The target is an ACT domain-containing protein from Bacteroidia.

Target sequence: MAFEISVFLENKITHFEAITALLKKKGINIRTLTLNNMAHGWGVLSLLVDHPDEAYKILTDHGNSVAMKEVIALEMKDEAGGLDEILVKIARAGIHIESAYTRLIGENNMAVLLLEVPDVLEAIRRLEINHVKILDDKVVYGK

Starting minibinder: MRIVDIDELEPRPGRTEAFVRREDIRDLVFRYQIYLRDQYGVRVDFGPEDEGDEIIVRFYDLDTNELLGTMRLDLVDDEGNYHVVIDVYDN

The two are predicted to dock like this:
């Protein structure tokens, strides 16, 4: 299973930079970053990193409120129709998606669709029954 | 309305209700995450979410997804003061 790291903070660039600077200092690579704006200038900075357990410990040890979210990683082709092909399979499996994003791998025309779902174990079962390939977390984190 | 300093708020089981400053909110969330970790001996995850004009922070056992507590954050004035309601559930 792959994990995404989320940090609750004020939605200010200096606060984002503090998080990324700490991860840089500790040698953690950030593969994907998203920011979700919340009420009254709060936000959630979500990071896909190469070493999520280490990032969690580092950020927590430095006084940050850090969440880990399980995400399901699905292989898709990085070409026209590749996303549609995987979405058809997800729909046939009956999976409810709370959020989704993609990450390009850069070689062999491969991309990864990352899914947040309400019930990860049930979603995995339905995907496997429908012959959808679930990627290992090492592929998601990169090299 | 009495605005409390975060040093006056010791995390505890059950309900805590207080008024706190915006600049203390991050530390308060962190203190409860750590308190729940230590109290239950588990890794603690959390999920902040907008609910109307309020923020609800839910704390979970990372491995079981069991709800351990909630923190409701309601901005009550133009000075950045929050009404906070924290519920820590019995294990």
């Amino acid at each position: 299973m792959a994990f995404e790291i989320s940090v609750f903070l004020e939605n200010k660039i200096t606060h984002f930079e503090a998080i990324t600077a700490l991860l840089k200092k500790k040698g953690i690579n950030i593969r994907t970053l998203t920011l979700n704006n919340m009420a009254h200038g709060w936000g959630v900075l979500s990071l896909l990193v190469d070493h999520p357990d280490e990032a969690y410990k580092i950020l927590t040890d430095h006084g940050n409120s850090v969440a880990m979210k399980e995400v399901i990683a699905l292989e898709m082709k990085d070409e026209a129709g590749g996303l549609d092909e995987i979405l058809v399979k997800i729909a046939r499996a009956g999976i409810h998606i709370e959020s989704a994003y993609t990450r390009l791998i850069g070689e062999n025309n491969m991309a990864v669709l990352l899914l947040e779902v309400p019930d990860v174990l049930e979603a995995i079962r339905r995907l496997e029954i429908n012959h959808v390939k679930i990627l290992d977390d090492k592929v998601v984190y990169g090299k | 309305m009495r605005i409390v300093d975060i040093d006056e708020l010791e995390p505890r089981p059950g309900r805590t209700e207080a008024f706190v400053r915006r600049e203390d909110i991050r530390d308060l969330v962190f203190r409860y995450q750590i308190y729940l970790r230590d109290q239950y001996g588990v890794r603690v995850d959390f999920g902040p979410e907008d609910e109307g004009d309020e923020i609800i922070v839910r704390f979970y056992d990372l491995d079981t997804n069991e709800l351990l507590g909630t923190m409701r954050l309601d901005l009550v004035d133009d000075e950045g003061n929050y009404h906070v309601v924290i519920d820590v559930y019995d294990n």

Every structure and binding outcome here comes from computation, not experiment.

The first step is p.Asp53Gly, in a binder loop where Asp53 hydrogen-bonds to target His40 through both backbone and side chain. The variant is predicted to lose much of its affinity for the target. No reliable binding mode emerges. Glycine gives up the side-chain bond and probably loosens the loop that presents the backbone bond. The starting design stays as the baseline.

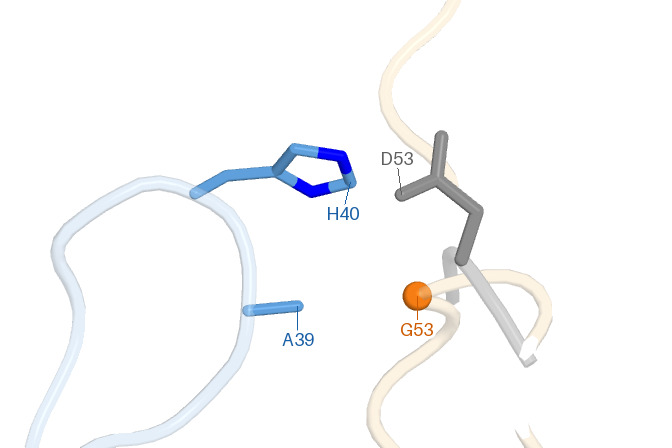
Binder p.Asp53Gly beside target Ala39 and His40, with the old side chain gray, the new one orange and target residues blue. These views use one predicted model apiece and draw its polar contacts as dashes; the discussion ignores those that don't recur across predictions.

The next step combines p.Gln33Tyr and p.Ile55Glu. Gln33, in the binder's first helix, hydrogen-bonds to the backbone of target Val66, while Ile55, in its third strand, rests against target Met38, Ala39 and Trp42. Following these swaps, the modelled complex shows severely impaired binding. The variant has no dependable placement, and this step cannot separate the cost of a bulky ring at 33 from that of a charge at 55. Neither swap is kept.

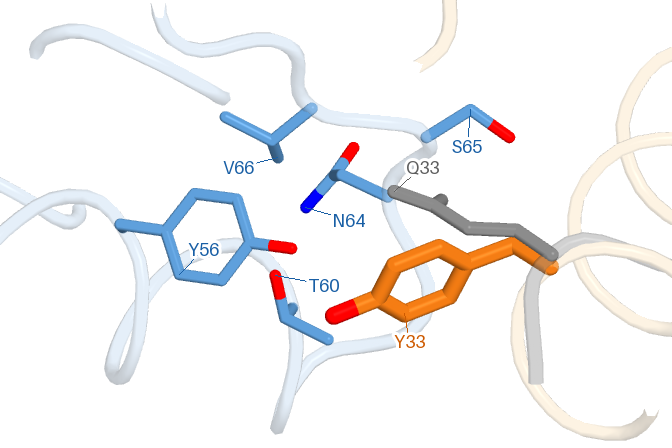
Binder p.Gln33Tyr, overlaid on the earlier design's pose, near target Tyr56, Thr60, Asn64, Ser65 and Val66.

The swap p.Asp50Leu falls in the binder's second strand, where Asp50 lies against target Met38 and Ala39 and hydrogen-bonds to the Ala39 backbone. The predicted binding verdict: worsened. The model cannot place this variant with confidence. Leucine is similar in size but cannot accept a hydrogen bond, which suggests that this spot needs a polar group. Asp50 stays.

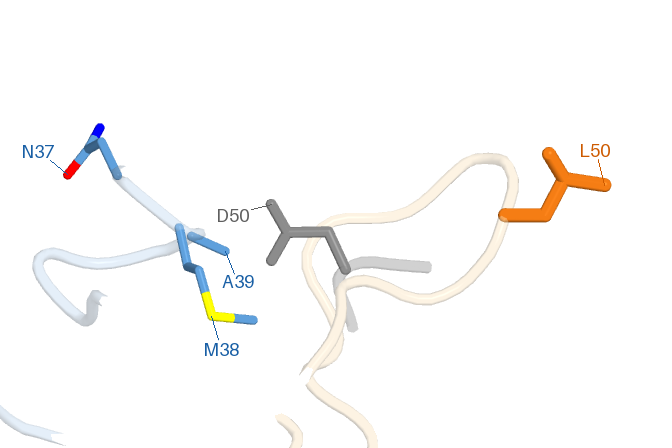
Binder p.Asp50Leu, overlaid on the earlier design's pose, near target Asn37, Met38 and Ala39.

Next, p.Ile55Glu is tried alone, replacing the binder side chain that meets target Met38, Ala39 and Trp42. Here is what it does in the model: it lowers affinity sharply. No convincing complex forms, probably because burying a carboxylate on this nonpolar patch is costly. The swap could by itself account for the earlier double variant's result, leaving the effect of Tyr33 unknown. The baseline is unchanged.

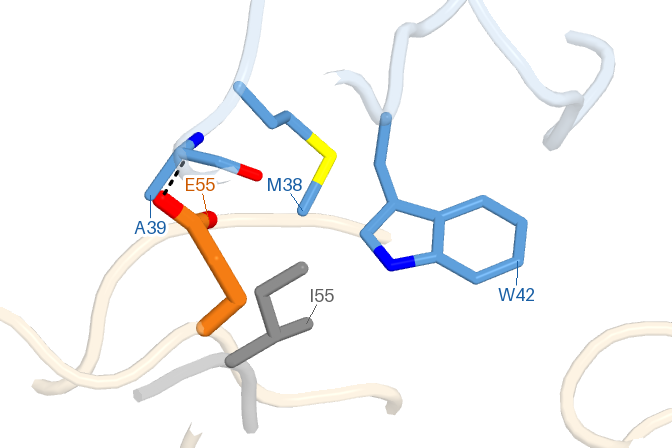
Binder p.Ile55Glu with target Met38, Ala39 and Trp42.

The swap p.Arg43Lys changes a binder loop residue that forms a salt bridge with the target's own Asp53. The predicted affinity roughly equals that of the baseline. Lys43 only grazes target Asp53 and Met68, so a tight salt bridge here seems to add little, although the retained positive charge may still help. Arg43 stays.

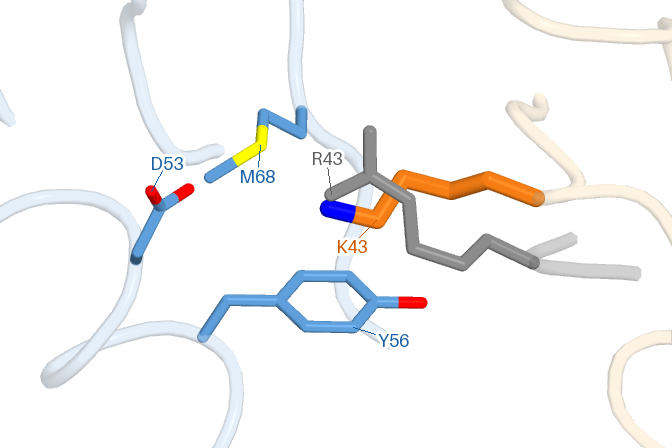
Binder p.Arg43Lys with target Asp53, Tyr56 and Met68.

With p.Phe30His, the change is in the binder's first helix. Phe30 sits against target Thr60, Gly63 and Asn64, and its backbone hydrogen-bonds to Ser65. In this variant, predicted recognition of the target is improved over the baseline. His30 keeps those contacts and adds a hydrogen bond to the Asn64 backbone. A ring with polar nitrogens likely suits this polar stretch better than a purely hydrophobic one. The variant becomes the baseline.

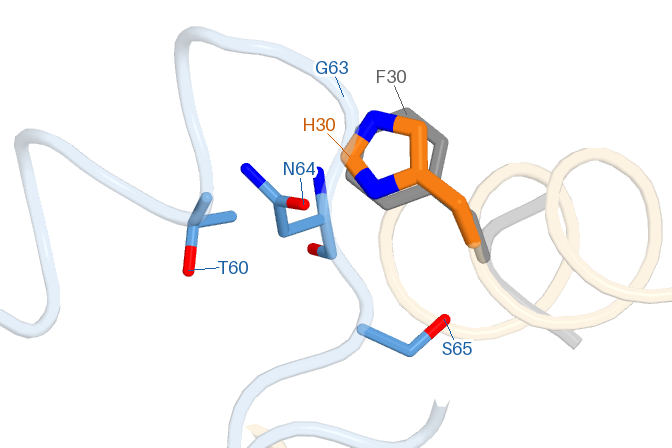
Binder p.Phe30His with target Thr60, Gly63, Asn64 and Ser65.

In the binder's second strand, p.Asp45Asn replaces a residue that touches target Ala67 and hydrogen-bonds to the Met68 backbone. The variant is expected to gain affinity. Asn45 preserves both interactions and also packs against Met68. A neutral amide of almost the same shape is probably easier to bury beside these nonpolar residues than a charged carboxylate. Asn45 joins His30 in the baseline.

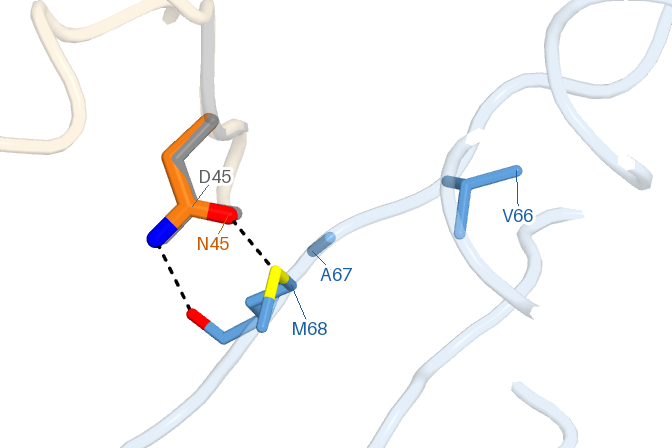
Binder p.Asp45Asn with target Val66, Ala67 and Met68.

The following step pairs p.Asn45Arg with p.Asp50Pro in that same strand. Asn45 contacts target Ala67 and Met68, Asp50 contacts target Met38 and Ala39, and each hydrogen-bonds to the target backbone. After these swaps, the complex is predicted to show greatly impaired binding. No trustworthy pose is found. Arginine may be too long for its site, and proline removes a polar group and may distort the strand, but their effects cannot be separated. Both are dropped.

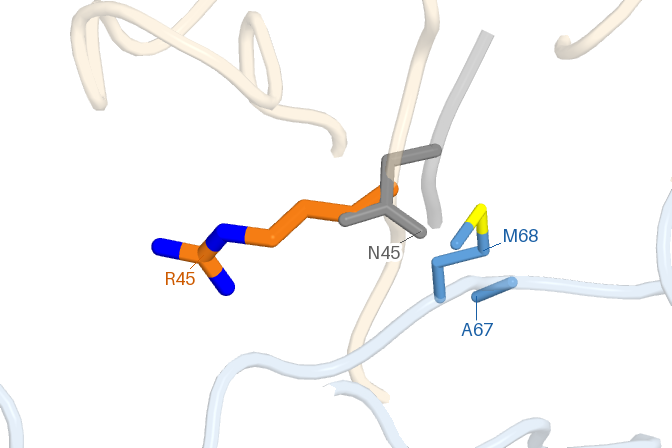
Binder p.Asn45Arg with target Ala67 and Met68.

The swap p.Ile55Gly removes the binder side chain that covers target Met38, Ala39 and Trp42. The computed binding verdict: much worse. The binder finds no well-defined position on the target. Since glycine introduces no charge, this result and the glutamate one together point to a need for nonpolar bulk, though glycine may also weaken the strand. Ile55 stays.

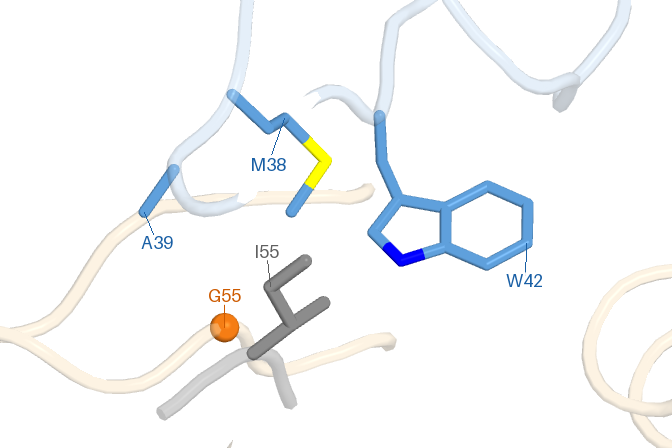
Binder p.Ile55Gly with target Met38, Ala39 and Trp42.

In a binder loop, p.Leu62Phe enlarges a residue that leans on target Met68. In the model, this keeps affinity about the same. Phe62 holds the Met68 contact and reaches target Phe3, while binder Arg43 comes to lie against target Tyr56. The site apparently has room for a ring, but the added contacts bring no clear benefit. Leu62 stays.

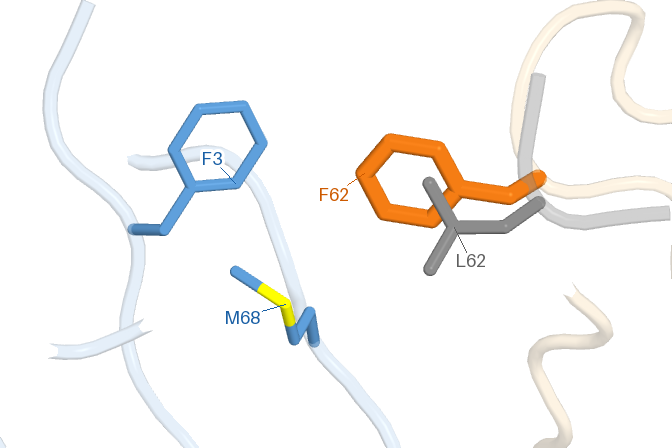
Binder p.Leu62Phe with target Phe3 and Met68.

The swap p.Arg22Gln is in the binder's first helix. Arg22 forms a salt bridge with target Glu10, hydrogen-bonds to the His40 backbone and lies against Trp42. The computed affinity about matches that of the baseline. Of those partners, Gln22 keeps only Glu10, through a hydrogen bond, which suggests that a neutral polar side chain can stand in for the charge. The baseline keeps Arg22.

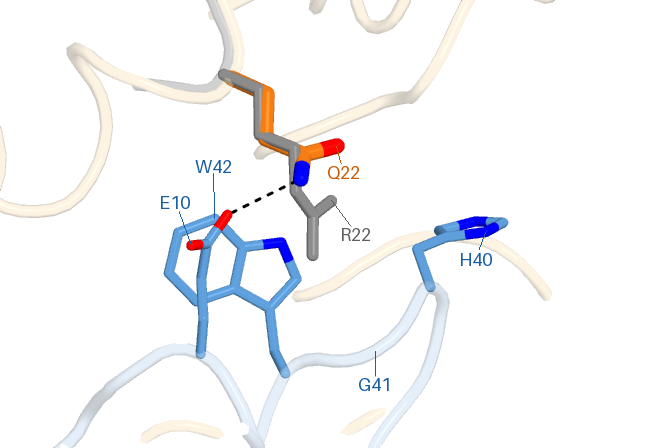
Binder p.Arg22Gln with target Glu10, His40, Gly41 and Trp42.

Next comes p.Asn45His, at the binder residue that packs against target Ala67 and Met68 and hydrogen-bonds to the Met68 backbone. Modelled recognition of the target is poorer than in the baseline. His45 retains the packing but loses the bond, probably because the ring cannot match the amide's geometry. New contacts from binder Arg26 to target Ser65 and from binder Pro48 to target Val44 do not make up the difference. Asn45 stays.

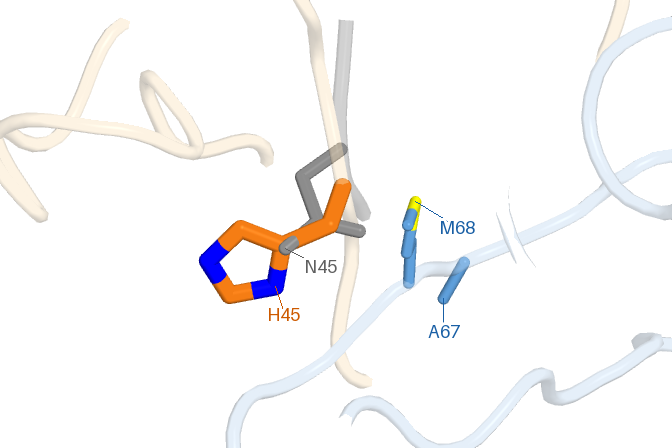
Binder p.Asn45His with target Ala67 and Met68.

The swap p.Leu62Val shortens the binder loop residue resting on target Met68. The variant is predicted to lose affinity. Val62 hardly reaches Met68, and the loss comes despite added contacts from binder Arg26, Arg43 and Pro48 to target Ser65, Tyr56 and Val44, respectively. Given that phenylalanine is tolerated, the position seems to need at least the reach of leucine. The swap is discarded.

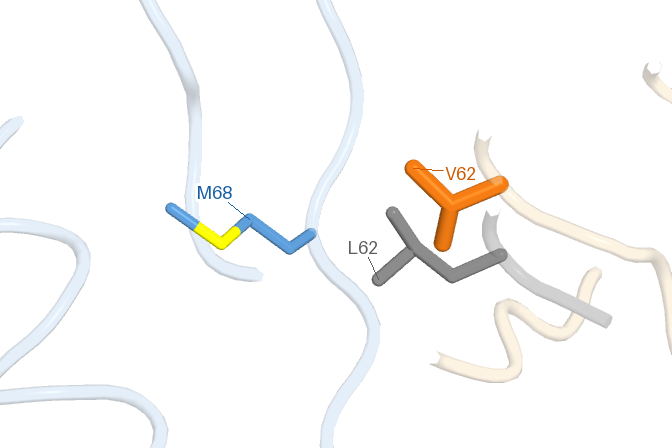
Binder p.Leu62Val with target Met68.

With p.Arg22Leu, a hydrocarbon side chain replaces the binder arginine that engages target Glu10, His40 and Trp42. Following this swap, the modelled complex shows impaired binding. Leu22 packs against Glu10 and Trp42, and binder Ile55 picks up target Phe8, but the polar bonds at 22 are gone. Because glutamine is tolerated, the likely cost is leaving Glu10 without a bonding partner here. Arg22 stays.

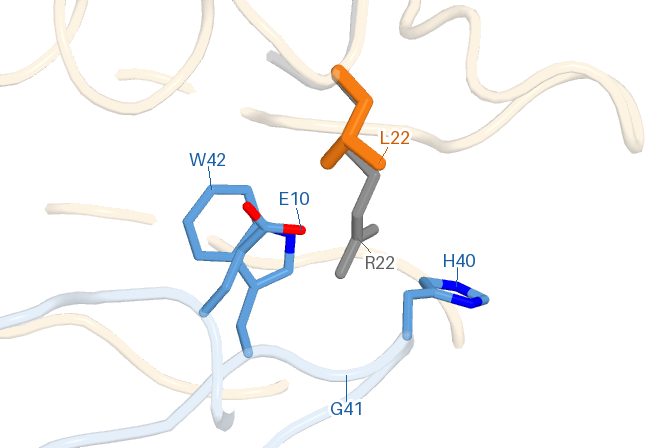
Binder p.Arg22Leu with target Glu10, His40, Gly41 and Trp42.

The next step makes p.Arg22Tyr and p.Arg26Ser, a turn apart on the binder's first helix. Arg22 meets target Glu10, His40 and Trp42, while Arg26 lies on target Leu9 and Trp42 and hydrogen-bonds to His15 and Asn64. The predicted binding verdict: worsened. Tyr22 rests on Glu10 without bonding to it, and Ser26 merely brushes target Phe8, Trp42 and Ser65. Lost polar bonds and reduced cover of Trp42 could both contribute, so neither swap can be singled out. Both arginines stay.

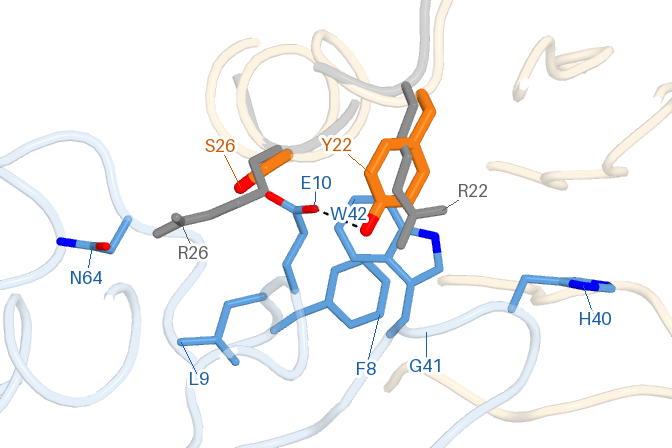
Binder p.Arg22Tyr and p.Arg26Ser with target Phe8, Leu9, Glu10, His40, Trp42 and Asn64.

The swap p.Glu49Lys reverses a charge in the binder's second strand, at a residue that only skims target Met38. Its expected effect is to leave affinity essentially unchanged. Lys49 makes the same glancing contact, consistent with a position outside the working interface. Glu49 stays.

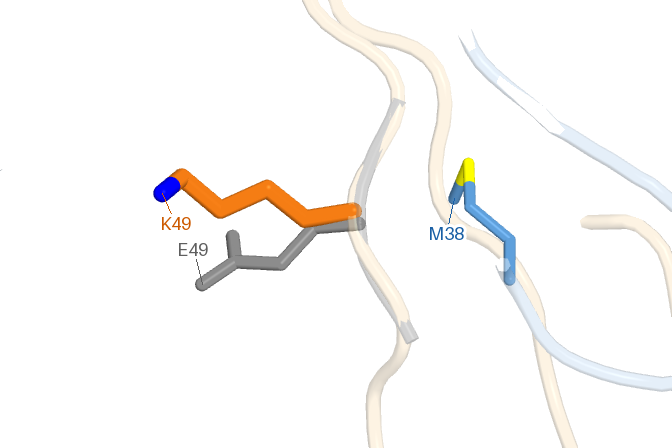
Binder p.Glu49Lys with target Met38.

The following step combines p.Pro48Ala and p.Val57Ile. Pro48, in the binder's second strand, packs against target Phe8 and Met38, whereas Val57, in the third, has no consistent target contact. The predicted affinity exceeds that of the baseline. Ala48 keeps Met38, and the longer Ile57 takes over at Phe8. Binder Gln33, Arg43 and Phe46 also gain contacts with target Ser65, Tyr56 and Ser6, respectively. Removing proline may relax the strand while isoleucine fills the space over Phe8, but neither swap is tested alone. Both enter the baseline.

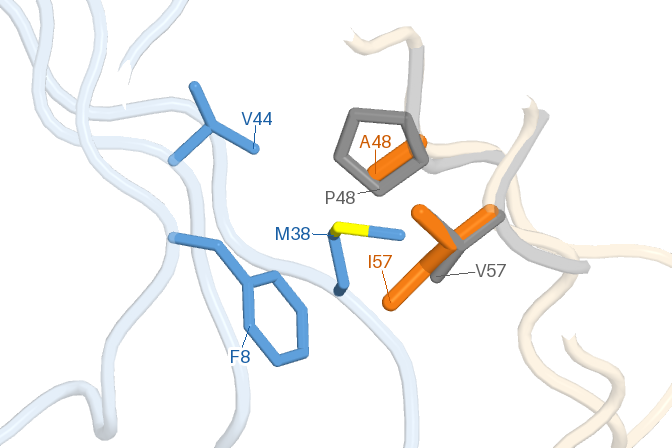
Binder p.Pro48Ala and p.Val57Ile with target Phe8, Met38 and Val44.

The swap p.Arg22Lys exchanges one positive side chain for another at the binder position facing target Glu10, His40 and Trp42. Predicted recognition of the target is about equal to that of the baseline. Lys22 reproduces the Glu10 salt bridge, the bond to the His40 backbone and the Trp42 packing, and binder Ala48 now touches target Phe8. This fits the idea that a long polar side chain is enough here. Arg22 is retained.

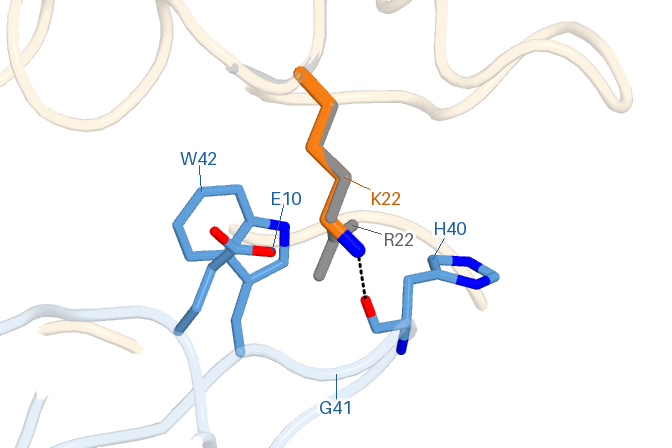
Binder p.Arg22Lys with target Glu10, His40, Gly41 and Trp42.

The best design overall carries p.Phe30His, p.Asp45Asn, p.Pro48Ala and p.Val57Ile. It has a confidently modelled interface and is predicted to bind far better than the starting design.

Final sequence: MRIVDIDELEPRPGRTEAFVRREDIRDLVHRYQIYLRDQYGVRVNFGAEDEGDEIIIRFYDLDTNELLGTMRLDLVDDEGNYHVVIDVYDN

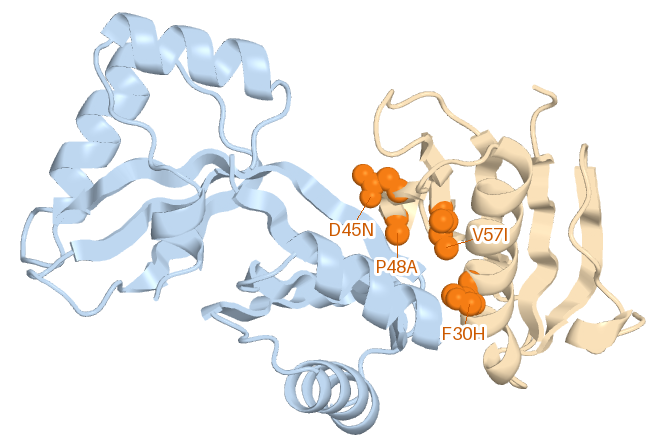
The whole final complex, with the target pale blue, the binder pale orange and side chains that differ from the start as orange spheres.

The predictions favor a binder that covers the target's Phe8, Met38 and Trp42 with nonpolar side chains. Binder Ile55 is central to this, and the Ala48 and Ile57 pair improves the modelled fit. Binder Ile25, Val29, Phe46 and Tyr82 also contact this surface, though they are never varied. Over target Met68, binder position 62 does best with leucine or phenylalanine.

Around that patch, the predictions favor polar groups that can reach the target's backbone: binder Asn45 at Met68, Asp50 at Ala39 and Asp53 at His40. Histidine is preferred to phenylalanine at binder position 30, although its added bond to target Asn64 does not persist in the final model. Binder position 22 needs a polar partner for target Glu10, with arginine, lysine and glutamine all serving, and Arg26 bridges target Trp42, His15 and Asn64. Lysine is tolerated at binder positions 43 and 49.

The changes to avoid in the binder, on these predictions, are glutamate or glycine at 55, glycine at 53, leucine at 22 or 50, histidine at 45 and a side chain as short as valine at 62. Extra contacts alone do not ensure a predicted gain, especially when a polar bond or a close nonpolar fit is lost along the way.